# Side-chain changes in a minibinder against an Enterobacterales tail assembly chaperone

The target is a tail assembly chaperone from Enterobacterales.

Target sequence: MAKKIVPPEETAAADLEILNPDRTINIAGEKLTVREYNLVDSLEMHEPIAALTQALAAVMQDGPLFYEDVEAILARQVAIVPLLAARAVDKPASWAEKLSATDGAILLDWWWVVNRHFFMTAAVRRITVQAAREKRQQWDSPLSSPPSSGPDIMQSDSATTPGAS

Starting binder sequence: MTIEEAFDLAIKRLEKRGQKKLVRRVRRLKEEYLIVGEDSDVVLSRLQMIAYAVEKGDYYLIEEAIEFARDAIDELKRRKRQ

In silico complex, binder last:
Amino acid sequence: MAKKIVPPEETAAADLEILNPDRTINIAGEKLTVREYNLVDSLEMHEPIAALTQALAAVMQDGPLFYEDVEAILARQVAIVPLLAARAVDKPASWAEKLSATDGAILLDWWWVVNRHFFMTAAVRRITVQAAREKRQQWDSPLSSPPSSGPDIMQSDSATTPGAS
Amino acid sequence: MTIEEAFDLAIKRLEKRGQKKLVRRVRRLKEEYLIVGEDSDVVLSRLQMIAYAVEKGDYYLIEEAIEFARDAIDELKRRKRQ
């Protein structure tokens, strides 16, 4: 089916609804398409993403993560959640802060569902890295832990010597 | 889109995947909704979430989304009986 020729901005909004009818939802009188984070989103929001990821990881270490656990975590993160959720519909945090409880719940549900793989993968990776660090410390020195801040980069990756491994 | 359109999108996607048991569940849910027939952005959102979950092929999310849609429709039914 060929696209019709119309002004770009109005066409883009209409095209998004046609292409994504399931995730173009009504929030606060607007039709908004909920999207996955891109690279720029993850970099610009590094700190709040890391904070939420850390909170998720802490709960996941104690067992499976149920949606009720996610709701509790989000309720504790009032400072960052409006920013994170609004970004998924290309809105500022201030827009999300003004939503009714009903519209806010719709936004949170969709933001989480569309982006939960991003957050869950990051949380699992954090748990895995921490477990590996603890296992390494147990093997090397039960009385002391070496600093983990040493190699942040792979500067000697291409200069491997036989005695280094 | 309308609530009926969202039901039909979810059903169509489930049929394309051969998910006969899930199709029957969502059709039953549509029949329960039509008893009330009231517009609700919450109901619409949760039905769209079923359709989204089916498109992603995420069966745990499909089950979650159907349960959330059922809860929203049950709330509408309770309000009508008051």
């Amino acid at each position: 089916m060929a696209k019709k020729i119309v002004p770009p901005e109005e066409t883009a909004a209409a095209d998004l609804e046609i292409l994504n009818p399931d995730r173009t939802i009504n929030i606060a009188g607007e039709k908004l398409t909920v999207r996955e984070y891109n690279l720029v989103d993850s970099l610009e929001m590094h700190e709040p993403i890391a904070a939420l990821t850390q909170a998720l990881a802490a709960v996941m270490q104690d067992g499976p993560l149920f949606y009720e656990d996610v709701e509790a975590i989000l309720a504790r993160q009032v400072a960052i959640v409006p920013l994170l959720a609004a970004r998924a519909v290309d809105k500022p945090a201030s827009w999300a802060e003004k939503l009714s409880a009903t519209d806010g719940a719709i936004l949170l549900d969709w933001w989480w569902v569309v982006n939960r793989h991003f957050f869950m993968t990051a949380a699992v990776r954090r748990i895995t890295v921490q477990a590996a660090r603890e296992k390494r410390q147990q093997w090397d020195s039960p009385l002391s832990s070496p600093p983990s801040s040493g190699p942040d980069i792979m500067q000697s990756d291409s200069a491997t010597t036989p005695g280094a491994s | 889109m309308t609530i009926e359109e969202a039901f039909d999108l979810a059903i169509k996607r489930l049929e394309k995947r051969g998910q006969k048991k899930l199709v029957r569940r969502v059709r039953r849910l549509k029949e329960e909704y039509l008893i009330v027939g009231e517009d609700s952005d919450v109901v619409l959102s949760r039905l769209q979430m079923i359709a989204y979950a089916v498109e992603k092929g995420d069966y745990y999310l499909i089950e979650e989304a159907i349960e959330f849609a059922r809860d929203a429709i049950d709330e509408l039914k309770r309000r009508k009986r008051q």

All structures, and every gain, loss or lack of effect described here, are estimated by computation rather than measured.

(1) The first variant changes the binder from M to L at position 1 and S to N at position 45. Computed binding goes down sharply. L1 still lies against target P21 and adds a backbone hydrogen bond to target E17. In helix 3, N45 keeps serine's hydrogen bond to target W110 but loses its packing on target I106, suggesting that the larger amide fits less well.

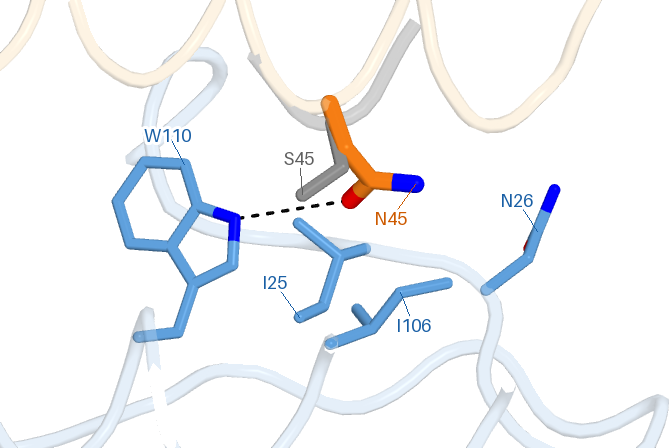
S to N at position 45 near target I25, N26, I106 and W110, with the old side chain gray, the new one orange and target residues blue. Here and below, any dashes link polar atoms that lie close in one sampled model; the description keeps to bonds found in a majority of the models.

(2) With Y to D at position 60 and D to S at position 71, both in helix 4, the modelled interface improves, and this variant becomes the running best. D60 only grazes target R116, as the tyrosine did, and S71 brushes target E68. The binder shifts, so that its L61 and E64 pack against target R116 and its E64 hydrogen-bonds to target W112. The benefit may be indirect, or reflect better charge matching at the rim.

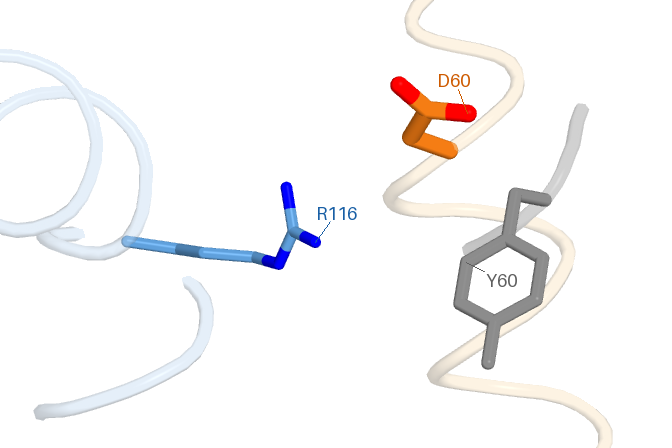
Y to D at position 60, beside target R116.

(3) Changing K to L at position 56 and D to G at position 60 has a negative predicted effect. K56 in helix 3 forms a salt bridge with target E36, whereas leucine finds no lasting partner. Position 60 remains marginal to the interface, although glycine could also weaken its helix.

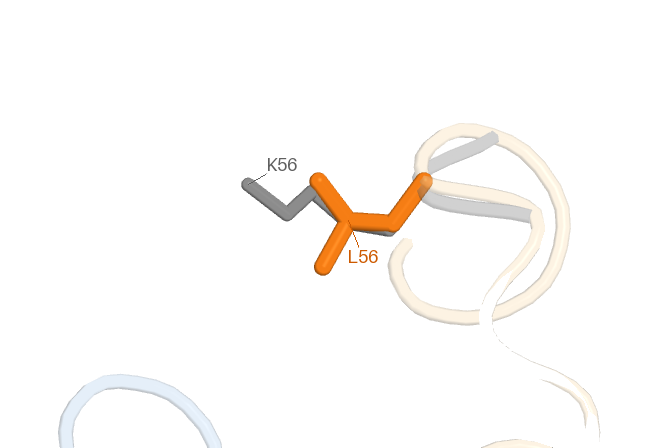
K to L at position 56, with the old binder overlaid on the new pose and no target residue near enough to draw.

(4) When S goes to T at position 45 and A to G at position 51, computed binding goes down. T45 packs against target I106 and W110 but lacks serine's hydrogen bond to the tryptophan. G51 gives up a faint contact with target D22 and may loosen helix 3, so either change could be responsible.

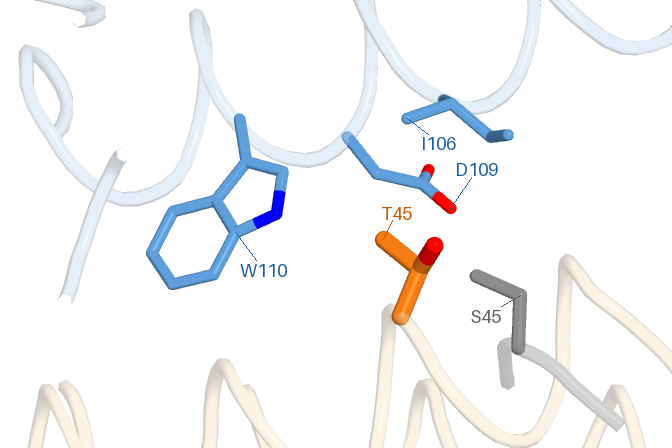
S to T at position 45, with target I106, D109 and W110.

(5) This variant combines R to Y at position 46 with L to K at position 61, and the modelled interface deteriorates markedly. R46 in helix 3 forms salt bridges with target E71 and D109, which neutral tyrosine cannot replace. K61 pairs with target D109 and stays on V113 but leaves R116. Its new salt bridge apparently cannot offset these losses and the reduced packing of binder S45 and M49 in the shifted pose.

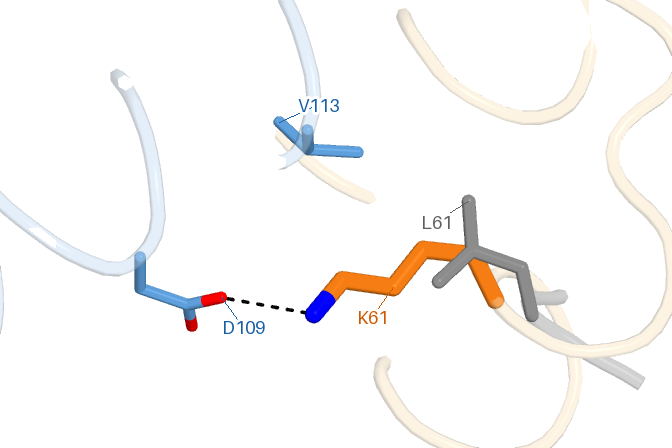
L to K at position 61 near target D109 and V113, with the old binder overlaid on the new pose.

(6) For M to F at position 49 with S to D at position 71, the predicted effect is strongly negative. M49 in helix 3 rests on target D109, W110 and V113, and phenylalanine retains only W110 and V113. The rigid ring may displace the binder, whose E64 and F68 lose interactions with target W112. Restoring binder D71 also undoes part of variant 2.

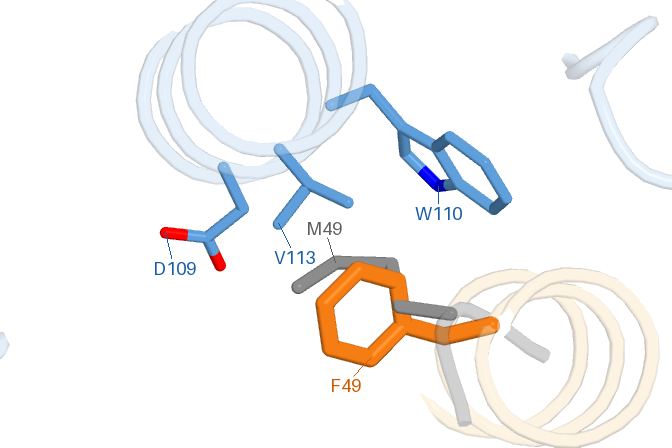
M to F at position 49, facing target D109, W110 and V113.

(7) After S to I at position 45 and R to L at position 46, computed binding goes down steeply. The binder cannot be placed reliably, so its new contacts are unknown. Neither hydrocarbon side chain can supply the former hydrogen bond to target W110 or the salt bridges to target E71 and D109, which is a plausible cause.

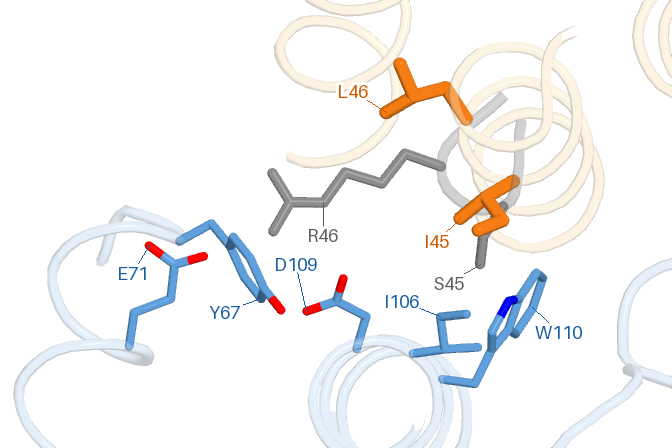
S to I at position 45 and R to L at position 46, with target Y67, E71, I106, D109 and W110.

(8) The changes D to T at position 41 and E to K at position 64 make the modelled interface deteriorate. Position 41 stays peripheral. E64 packs against target W112 and R116, hydrogen-bonding to the first and pairing with the charge of the second, whereas K64 merely skims target Y67. Lost packing and repulsion from the target arginine may both contribute.

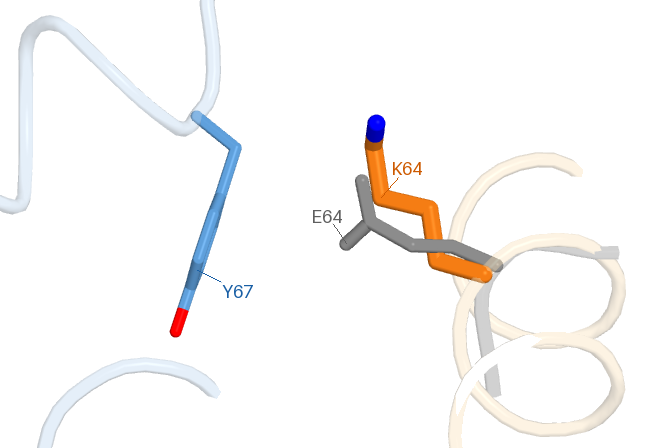
E to K at position 64 near target Y67, with the old binder overlaid on the new pose.

(9) Pairing R to M at position 46 with Y to F at position 52 has a large negative predicted effect. F52 preserves tyrosine's packing on target D22, R23, W110, V113 and V114. M46 loses the salt bridges to target E71 and D109, and binder E64 separates from target R116 as the pose moves. Together with variants 5 and 7, this points to the loss of R46, though the missing hydroxyl may also matter.

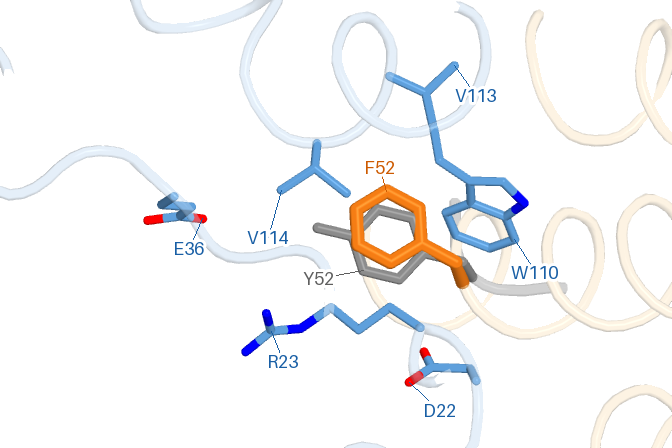
Y to F at position 52, among target D22, R23, E36, W110, V113 and V114.

(10) With R to Q at position 13 and D to L at position 60, computed binding goes down. R13 reaches from helix 1 to form a salt bridge with target D22, while the shorter, neutral glutamine only brushes target L19. Position 60 still hardly meets target R116, making the lost charge pair the more evident explanation.

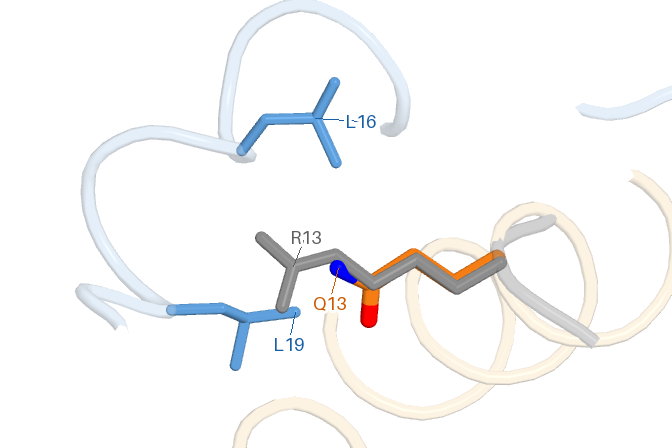
R to Q at position 13 near target L16 and L19, with the old binder overlaid on the new pose.

(11) Changing E to M at position 64 and F to M at position 68 has a positive predicted effect, and both changes enter the running best. M64 gives up glutamate's hydrogen bond and salt bridge but still packs on target W112 and R116, and now on Y67 too. M68 keeps target Y67 and V113 and trades W112 for D109. Flexible, nonpolar side chains on helix 4 appear to suit this partly aromatic surface.

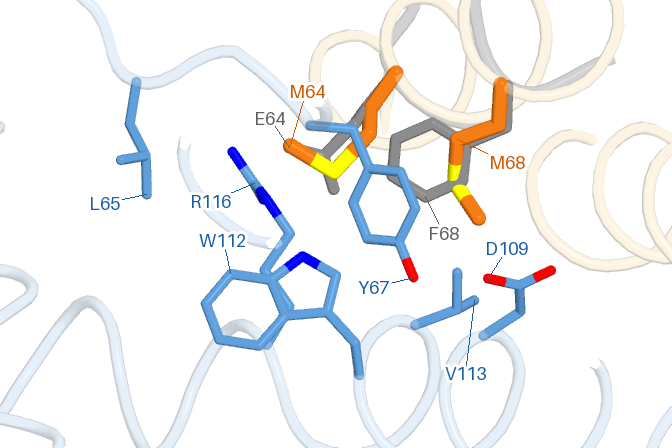
E to M at position 64 and F to M at position 68, with target Y67, D109, W112, V113 and R116.

(12) When D goes to A at position 41 and Y to R at position 52, the modelled interface deteriorates. A41 remains at the fringe. R52 hydrogen-bonds to the backbone of target T24, but of tyrosine's broad packing only the contact with target W110 survives. Binder R13 and K56 also lose their salt bridges. An aromatic ring probably fills this space between the target's loop and helix better.

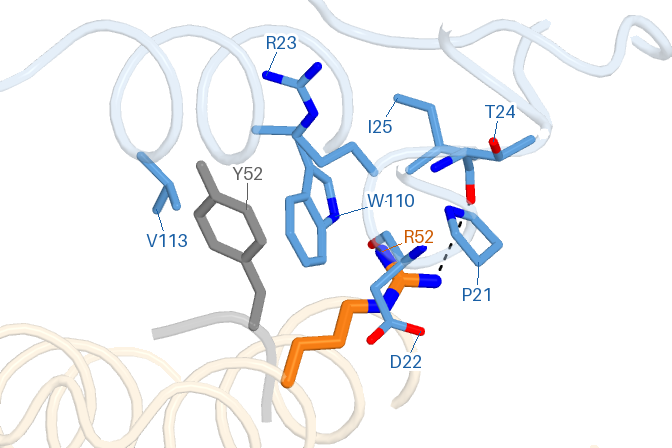
Y to R at position 52, with target P21 through I25, W110 and V113.

(13) This variant carries M to Y at position 49 and M to I at position 64, and computed binding goes down greatly. No dependable arrangement of the complex emerges, so contacts cannot explain the result. As in variant 6, a ring at position 49 may crowd the target helix, although isoleucine may also lack the reach of binder M64.

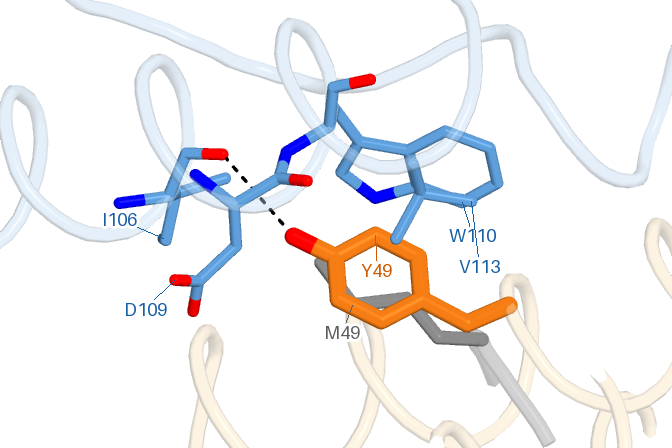
M to Y at position 49, with target I106, D109, W110 and V113.

(14) For V to L at position 43 and E to K at position 55, the predicted effect is roughly neutral, and the running best is retained. Position 43 makes no persistent target contact in either form. K55 gains a salt bridge with target D22, and binder D58 gains one with target R116. The added contacts bring no clear benefit, perhaps because pairing charges costs them favorable interactions with water.

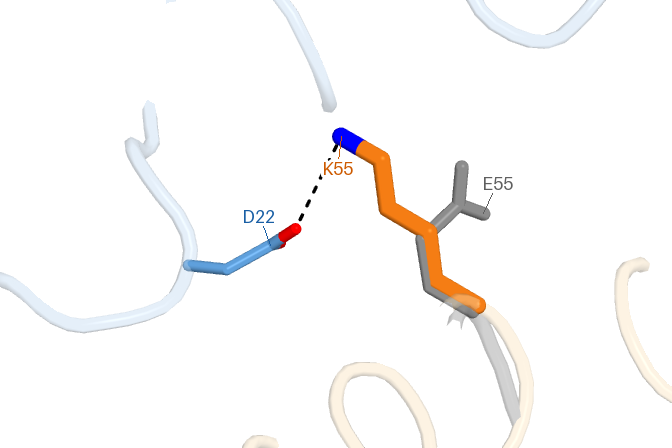
E to K at position 55 near target D22, with the old binder overlaid on the new pose.

(15) With Q to R at position 48 and M to I at position 49, the modelled interface improves, giving a new running best. Q48 only grazes target W110, whereas R48 hydrogen-bonds to the backbone of target P21, D22 and T24. Arginine's long side chain ends in a group well suited to binding backbone carbonyls. I49 preserves methionine's packing on target D109, W110 and V113. Binder D58 and L61 engage target R116, while binder K56 loses target E36. The contacts suggest R48 as the main contributor, but neither change is tested alone.

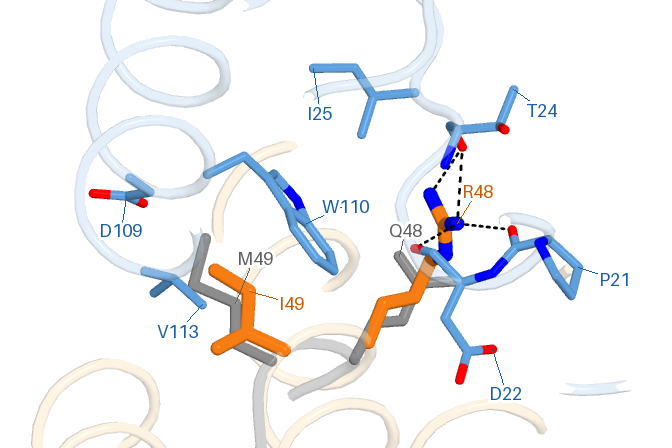
Q to R at position 48 and M to I at position 49, with target P21, D22, T24, D109, W110 and V113.

(16) Combining I to E at position 49 with L to F at position 61 has a strongly negative predicted effect. The binder's placement is too uncertain to assign contacts. Glutamate would bring a negative charge against target W110 and V113 and close to the acidic D109. Phenylalanine may also be too bulky where L61 meets target V113 and R116.

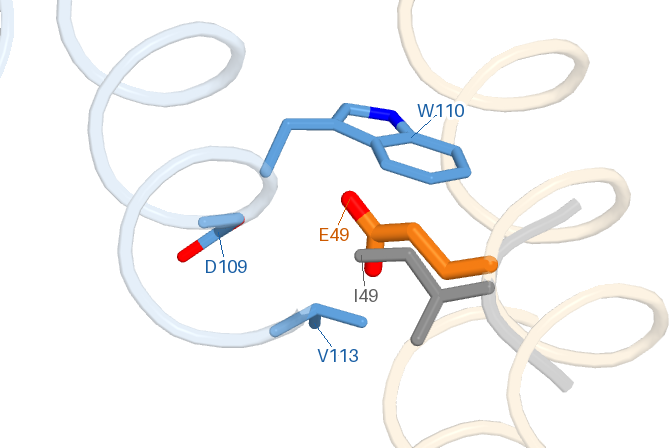
I to E at position 49, with target D109, W110 and V113.

The overall best design is variant 15, which also carries the changes from variants 2 and 11. Its computed binding is far above that of the starting design, and its interface is predicted with confidence.

Final binder sequence: MTIEEAFDLAIKRLEKRGQKKLVRRVRRLKEEYLIVGEDSDVVLSRLRIIAYAVEKGDYDLIEMAIEMARSAIDELKRRKRQ

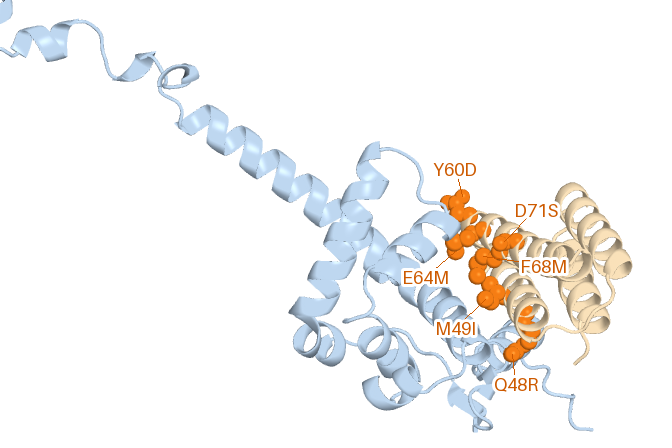
The final complex, with the target pale blue, the binder pale orange and side chains that differ from the start as orange spheres.

The predictions favor a binder that covers the target helix from D109 to R116, along with target Y67, using medium-sized nonpolar side chains: I49, L61, M64 and M68. Binder Y52 adds an aromatic ring spanning that helix and the target loop at D22 and R23. Around this core, the favored binder residues are polar: a small S45 that hydrogen-bonds to target W110, R46 against target E71 and D109, R13 against target D22, R48 along the target backbone around P21 to T24, and D58 beside target R116.

Because the changes come in pairs, individual preferences remain inferences. With that caveat, the predictions disfavor aromatic or acidic residues at binder position 49, larger residues at 45, loss of arginine at 13 or 46, loss of the ring at 52, and lysine at 61 or 64. They do not consistently reward extra salt bridges, especially where packing is lost in exchange.